The target is a terpene synthase from Actinomadura.

Target sequence: MREATDHQTTATALACARDLHDRMRRYPTLFPDPPLGPDTATRVAQAIAWGAPWCTPAQLRAPARTALWIFAVDWLIDHQATGAEQVRALVDGCLRVADGHPPHDALGAMLAELRADLAGHDALPVWREELRRMLTAMEREWAWVAGHAPTWRQYLDNADNFGSTWVNVTHWIVTGDDATREHLDVLRRASRLVQQALRLYNDLATIGRDRSWSDLNALMLGLDETAARRHIDDLIARRDRCLEPLRTACPRQITYLRRQIEYSAAFYGDGRDYWGTLDDESVSDR

Starting minibinder sequence: MRSRRLYRRELKYLLQSLFIQASRYLRAGRREEGKRSIREQLEDFFGEEDPESFRRYARKFDRILD

In silico complex, binder last:
Amino acid sequence: MREATDHQTTATALACARDLHDRMRRYPTLFPDPPLGPDTATRVAQAIAWGAPWCTPAQLRAPARTALWIFAVDWLIDHQATGAEQVRALVDGCLRVADGHPPHDALGAMLAELRADLAGHDALPVWREELRRMLTAMEREWAWVAGHAPTWRQYLDNADNFGSTWVNVTHWIVTGDDATREHLDVLRRASRLVQQALRLYNDLATIGRDRSWSDLNALMLGLDETAARRHIDDLIARRDRCLEPLRTACPRQITYLRRQIEYSAAFYGDGRDYWGTLDDESVSDR
Amino acid sequence: MRSRRLYRRELKYLLQSLFIQASRYLRAGRREEGKRSIREQLEDFFGEEDPESFRRYARKFDRILD
């Protein structure tokens, strides 16, 4: 097992970023600049490398490329889709590529490259199912924005549109050890709890912009800030209970999932242990 | 042109990136360099179209580096 330093993690992030920049150049129609310039790839690479500092660039290539592909599909659904049939066609086309059928466009071609990293793994069906969950969650959010708003509970139950569980499953299948692959069901459940917490933290961060743009946000759906923070605490406690049986079998993946939420908790949580005073933007502004 | 949903995904990665960078500047004792670098990145992201968010996050990261 490799121990990382800040220098090694920085070098890993740079190597991942070069690979992601190459992908963007290979698929230029998927990454219009703006809004998907080279900084997007650099930031994805930094997040991926920091989240798993024990990994090499080769080990992080698949999850990093997966995170980048999610930007492309999200852009196409959010920006280009004009009706429910168009969104459904996009989702169905991606799922056919995930099943091994030939791609017919750049989005499918890049997805086929991602699938190739999963080919030969017994857990390919898990990867395919998490892709389905993400894409159908994106379709559902599109429909809510175009039509009737959900309840905040329905909104949070749809957090698979964030895509972090699909990225994590990609990583665990391609790079994980046998114990990791044997416990994918538990790891996926814990990852969904993390994903919901990340969704709420993101809503806390974007509430000003979301209100101005009439975007979906749990706080605008009636979940006040204090209740949102309590719900995040509950999600984190449930994650920890879910992962406790894996303490011996998958200690690295427990650390991985903890690191995924660490910045959000430090930045927007009511615990102030990491940086001190960053628990509320409005208090800071005065 | 920036989509509403894509903006949220970009912002998540931006803030995470800036936290990682702030932590490194703080450990290295390069606090003033960190404040300048982070402010420039926030300015590039928010631009003139969202000066309120720029000021909000610039203040938060300045406090992290204090």
């Amino acid at each position: 097992m490799r121990e990382a330093t800040d220098h090694q993690t920085t070098a890993t992030a740079l190597a991942c970023a070069r690979d992601l920049h190459d992908r963007m150049r290979r698929y230029p129609t998927l990454f219009p600049d703006p809004p998907l310039g080279p900084d997007t790839a650099t930031r994805v690479a930094q997040a991926i490398a920091w989240g798993a500092p024990w990994c090499t660039p080769a080990q992080l290539r698949a999850p990093a490329r997966t995170a980048l592909w999610i930007f492309a599909v999200d852009w196409l659904i959010d920006h280009q889709a004009t009706g429910a049939e168009q969104v459904r066609a996009l989702v169905d086309g991606c799922l056919r590529v995930a099943d091994g059928h030939p791609p017919h466009d750049a989005l499918g071609a890049m997805l086929a490259e991602l699938r190739a990293d999963l080919a030969g793994h017994d857990a390919l069906p898990v990867w395919r199912e998490e892709l389905r969950r993400m894409l159908t969650a994106m379709e559902r959010e599109w429909a809510w924005v175009a039509g009737h708003a959900p309840t905040w509970r329905q909104y949070l139950d749809n957090a698979d549109n964030f895509g972090s569980t699909w990225v994590n499953v990609t990583h665990w299948i391609v790079t994980g050890d046998d114990a990791t692959r044997e416990h994918l069901d538990v790891l996926r459940r814990a990852s969904r709890l993390v994903q919901q917490a990340l969704r709420l933290y993101n809503d806390l961060a974007t509430i000003g912009r979301d209100r101005s743009w009439s975007d979906l946000n749990a706080l605008m759906l009636g979940l006040d800030e204090t209740a949102a923070r309590r719900h995040i605490d509950d999600l984190i406690a449930r994650r920890d209970r879910c992962l406790e049986p894996l303490r011996t079998a998958c200690p690295r993946q427990i650390t991985y999932l903890r690191r995924q939420i660490e910045y959000s908790a430090a930045f927007y949580g009511d615990g102030r242990d990491y940086w001190g005073t960053l628990d509320d933007e409005s208090v800071s502004d005065r | 042109m920036r989509s509403r949903r894509l903006y949220r995904r970009e912002l998540k990665y931006l803030l995470q990136s800036l936290f990682i960078q702030a932590s490194r500047y703080l450990r290295a004792g390069r606090r003033e360099e960190g404040k300048r670098s982070i402010r420039e990145q926030l300015e590039d992201f928010f631009g003139e179209e969202d000066p309120e968010s720029f000021r909000r996050y610039a203040r938060k990261f300045d406090r992290i580096l204090d």

All structures and effects on binding described here are inferred by computation, not observed in experiments.

## Candidate 1: R2T

We begin with R2T, at a binder loop arginine that rests against the target's Pro35. In silico, this candidate greatly underperforms the starting design, which remains the current lead. No reliable bound arrangement emerges, and the proline contact alone hardly explains so large a drop.

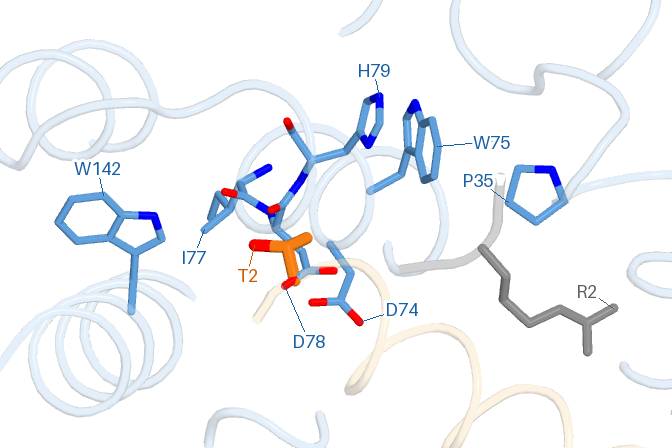
R2T overlaid on the earlier pose, with the old side chain gray, the new one orange, and target residues, including Pro35, Trp75 and Asp78, blue. These views use one predicted model apiece and draw its polar contacts as dashes; only those that persist from model to model count as bonds in the text.

## Candidate 2: R9D

R9D changes a first-helix arginine that forms a salt bridge with target Asp74, contacts Ile70 and Phe71, and hydrogen-bonds to the backbone of Asn161 and Phe162. The candidate underperforms by a wide margin in silico. It cannot be placed with confidence, plausibly because aspartate gives up those bonds and brings negative charge toward Asp74.

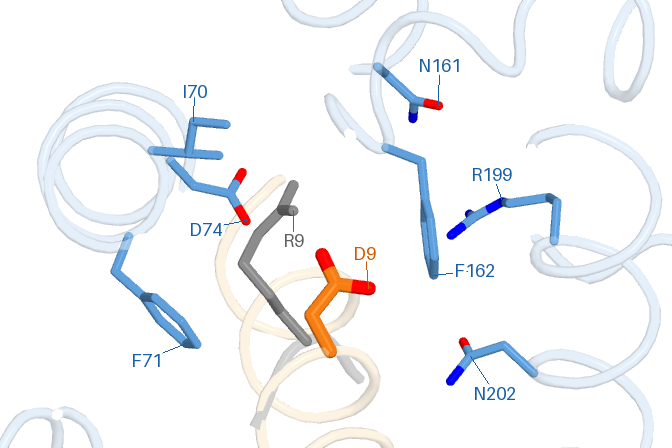
R9D overlaid on the earlier pose, near target Asp74, Asn161 and Phe162.

## Candidate 3: Y7F+L15F

Next comes Y7F+L15F. Binder Tyr7 hydrogen-bonds to target Arg209, while binder Leu15 grazes target Ala205, Phe267 and Tyr268. The pair severely underperforms in silico, leaving the binder's placement uncertain. Either the missing hydroxyl or the added bulk could be responsible.

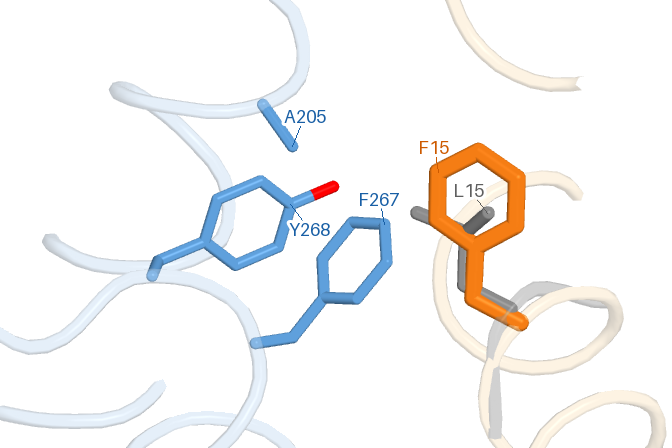
L15F overlaid on the earlier pose, beside target Ala205, Phe267 and Tyr268.

## Candidate 4: E49R

E49R reverses the charge of a binder loop residue with no lasting target contact. It greatly outperforms the starting design in silico and becomes the current lead.

Arg49 makes no lasting contact either. Elsewhere, binder Arg5 gains a backbone hydrogen bond to target Asp78, and binder Arg24 a hydrogen bond to target Thr10. The effect may be indirect, through overall charge or loop shape, but the contacts do not settle it.

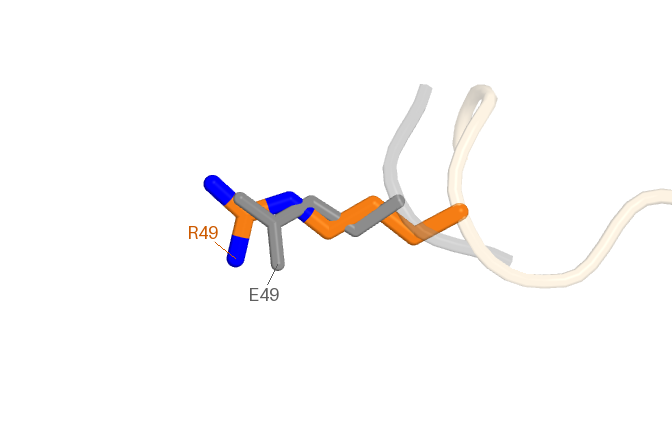
E49R, with no target residue near enough to draw.

## Candidate 5: K12F+R56F

In K12F+R56F, we replace binder Lys12, which lies against target Phe162, and binder Arg56, which now only brushes target Ala205. This candidate outperforms the current lead in silico, so both mutations join E49R.

The binder shifts, and its Phe12 nestles among target Phe162, Leu198, Gln260 and Tyr263, while its Phe56 skims target Arg209 and Tyr268. Filling the largely nonpolar pocket around Phe12 is a plausible explanation, although we cannot divide the credit between the mutations.

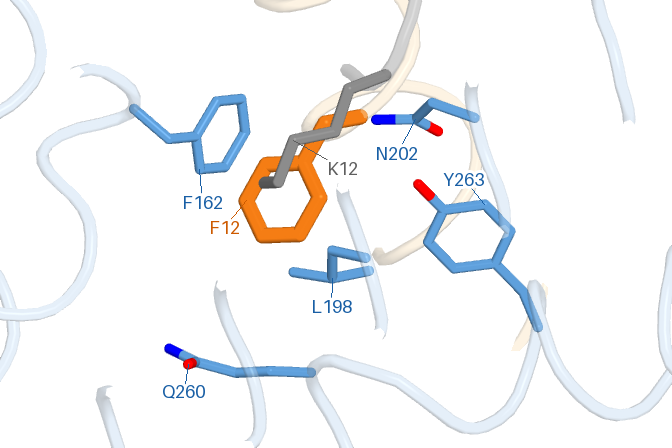
K12F among target Phe162, Leu198, Gln260 and Tyr263.

## Candidate 6: F45Y

F45Y adds a hydroxyl to a second-helix ring that leans on target Arg43. In silico it is about level with the current lead, and we keep phenylalanine. The tyrosine only grazes target Asp39. Target Arg43 loses its salt bridge with binder Glu10 but gains a hydrogen bond with binder Gln41, perhaps an even trade.

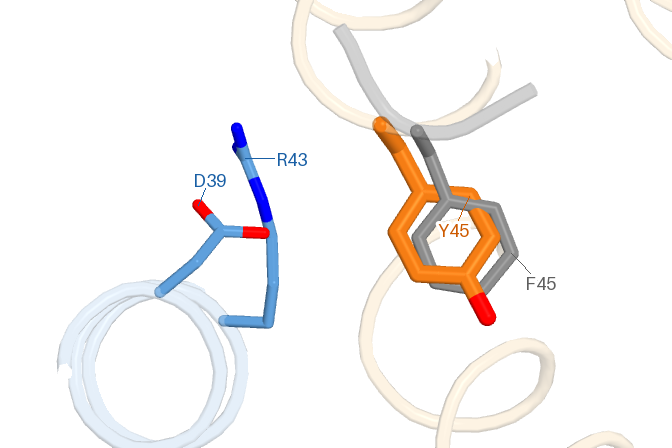
F45Y near target Asp39 and Arg43.

## Candidate 7: F19Y

F19Y makes the same substitution in the first helix, against target Glu262, Tyr263, Ala266 and Phe267. The result in silico is essentially a tie, and the current lead stands. Tyrosine keeps the same neighbours, suggesting that the ring does the work and the hydroxyl adds little.

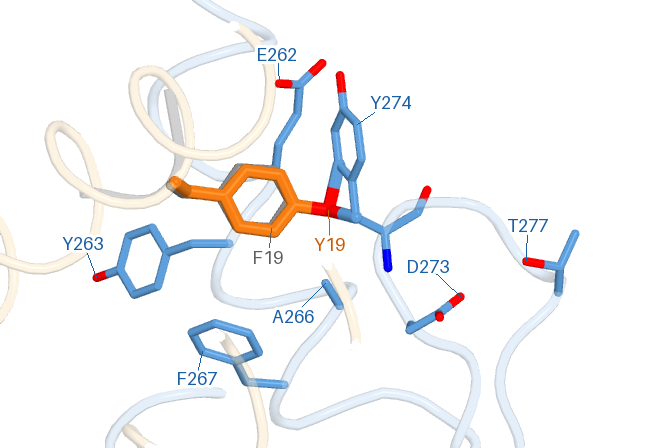
F19Y beside target Glu262, Tyr263, Ala266 and Phe267.

## Candidate 8: L15Y

With L15Y, we enlarge a binder leucine that now touches target Tyr263. The candidate underperforms in silico. The tyrosine hydrogen-bonds to target Ser264 and reaches Tyr268, but the binder moves, and its Arg9 loses packing against target Asp74 and Phe162. An aromatic ring may be too bulky here, which would also fit Y7F+L15F.

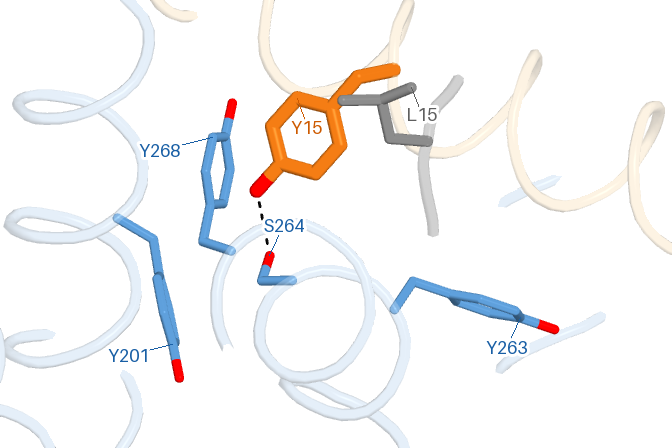
L15Y with target Tyr263, Ser264 and Tyr268.

## Candidate 9: F56E+R63L

F56E+R63L alters the binder's third helix, where Phe56 lightly touches target Arg209 and Tyr268, and binder Arg63 has no regular target partner. In silico, the pair underperforms heavily. The pose changes, with the glutamate making no stable contact and the leucine just reaching target Tyr274. Losing the ring may be the cause, but this candidate cannot separate the mutations.

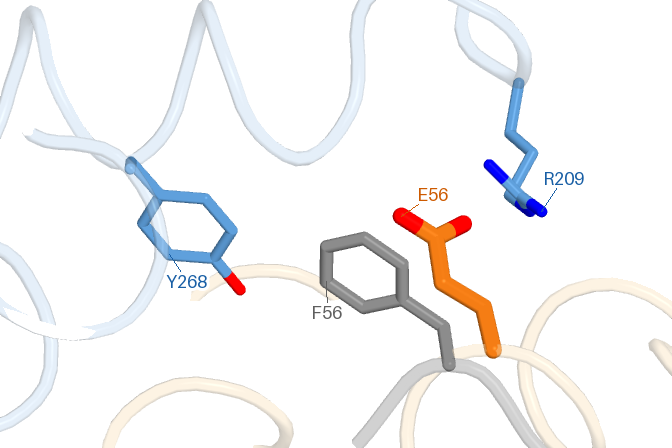
F56E near target Arg209 and Tyr268.

## Candidate 10: R9M

R9M returns to the binder arginine that pairs with target Asp74 and bonds to the backbone of Asn161 and Phe162. It underperforms the current lead in silico. Methionine still fits against target Phe71, Asp74 and Phe162, but supplies neither the salt bridge nor the hydrogen bonds. Together with R9D, this suggests that the site rewards arginine's charged tip as well as its length.

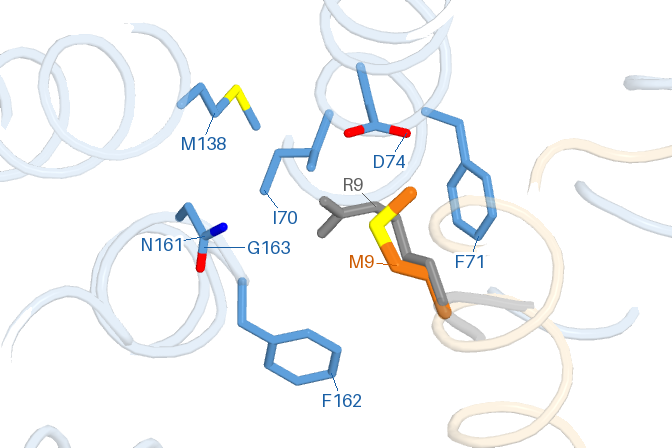
R9M among target Phe71, Asp74 and Phe162.

## Candidate 11: R5W+F45I

Now consider R5W+F45I. Binder Arg5 forms salt bridges with target Asp78 and Glu141, and binder Phe45 sits against target Arg43. This combination underperforms sharply in silico. In the shifted pose, tryptophan finds no consistent partner and isoleucine scarcely reaches Arg43. Abandoning the acidic pair is a likely cost, though F45I may contribute too.

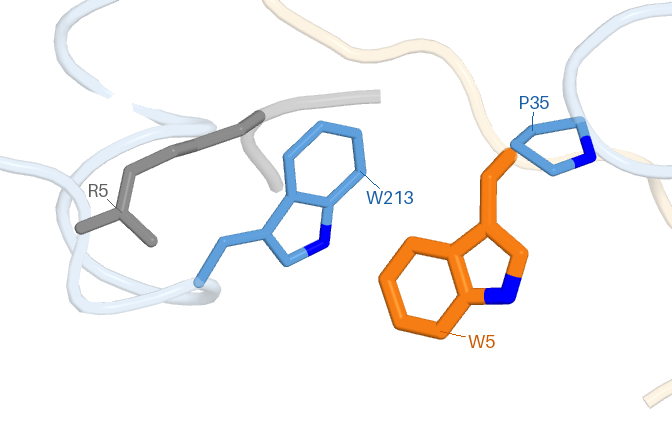
R5W with target Pro35 and Trp213, the old binder overlaid on the new pose.

## Candidate 12: R24P

R24P replaces a first-helix arginine that pairs with target Glu3 and Asp6 and lies against Trp50. In silico, the candidate underperforms. Proline retains only a glancing contact with Asp6. The lost salt bridges probably matter, and proline, lacking a backbone amide hydrogen, may also strain the helix.

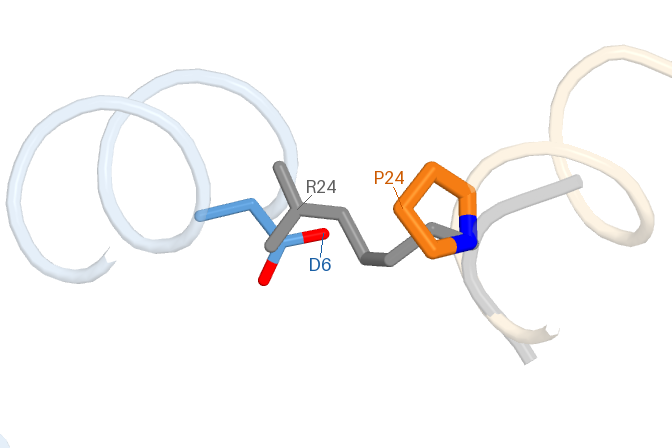
R24P near target Asp6, the old binder overlaid on the new pose.

## Candidate 13: L26W

L26W enlarges a binder leucine that has no persistent target contact. It performs on a par with the current lead in silico and is not carried forward. The new ring does reach target Trp275, but this additional contact apparently brings little net benefit.

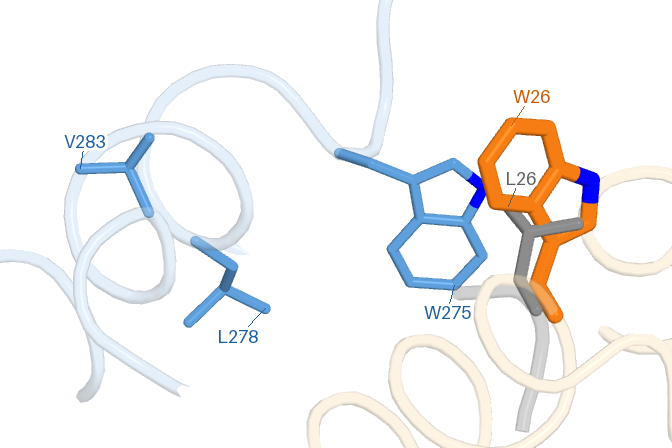
L26W beside target Trp275, Leu278 and Val283.

## Candidate 14: R5H

R5H revisits the binder arginine that bridges target Asp78 and Glu141. This candidate outperforms in silico and becomes the current lead. Histidine touches and hydrogen-bonds to both acids, while binder Arg4 gains a hydrogen bond to the backbone of target Leu216. A compact polar ring may fit here better than a long arginine or a bulky tryptophan.

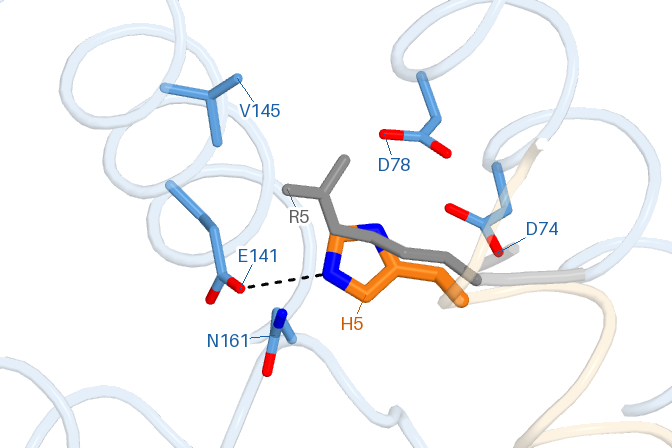
R5H with target Asp74, Asp78 and Glu141.

## Candidate 15: R4Q

R4Q neutralizes a binder arginine whose contacts include salt bridges with target Glu141, Asp203 and Asp210. Little changes in silico, and arginine stays. Glutamine keeps only the contact with target Asp215, so the contacts explain this tie poorly. Relief of repulsion from nearby target Arg199 might offset some of the loss.

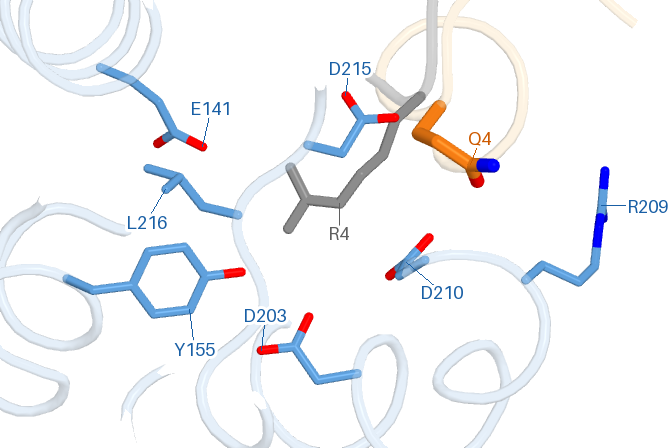
R4Q among target Glu141, Asp203, Asp210 and Asp215.

## Candidate 16: F56I

F56I puts a branched side chain in place of a binder ring that now rests on target Tyr268 and Leu278. The candidate greatly underperforms in silico. Isoleucine holds no steady contact, the binder shifts, and its His5 loses a side-chain hydrogen bond to target Asp78. As F56E+R63L also suggests, the ring's reach may help hold the pose, and being nonpolar seems insufficient.

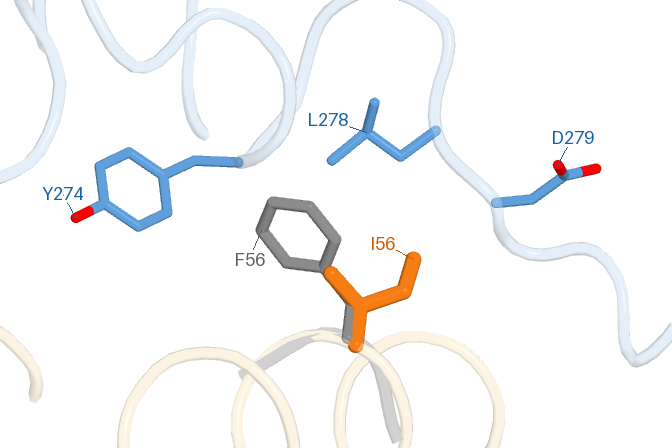
F56I near target Tyr274, Leu278 and Asp279, the old binder overlaid on the new pose.

## What the predictions favor

The best design is candidate 14, carrying R5H+K12F+E49R+R56F. It far outperforms the starting design in silico, with a confidently predicted interface.

Final sequence: MRSRHLYRRELFYLLQSLFIQASRYLRAGRREEGKRSIREQLEDFFGERDPESFRFYARKFDRILD

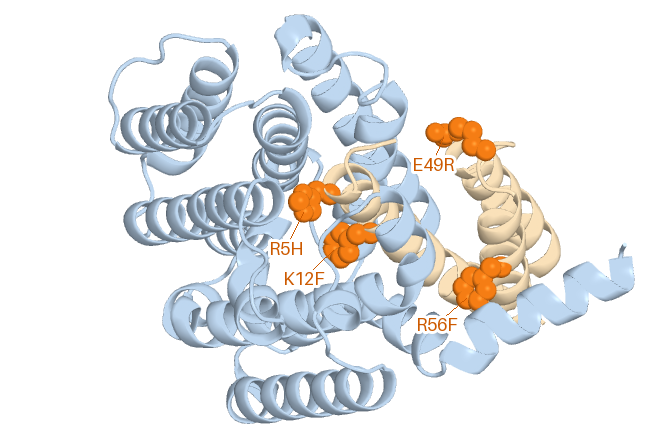
The whole final complex, with the target pale blue, the binder pale orange, and the side chains changed by R5H+K12F+E49R+R56F as orange spheres.

The binder's first helix carries most of the modelled interface. Near its start, the predictions favor polar partners for the target's acids: histidine at position 5 for Asp78 and Glu141, and arginine at position 9 for Asp74. Binder Arg8 also pairs with target Asp203 and Asp210, though it is never varied, while position 4 tolerates glutamine.

Farther along, they favor nonpolar packing around target Tyr263: phenylalanine at binder position 12, introduced only alongside R56F, leucine at 15, and phenylalanine or tyrosine at 19. They also prefer arginine at 24, facing target Asp6, and phenylalanine at 56, against target Tyr268 and Leu278. Arginines at binder loop positions 2 and 49 are favored for reasons the contacts leave unclear.

In the binder, the predictions argue against removing the positive charge at 9, placing an aromatic ring at 15, putting proline at 24, or giving up the ring at 56.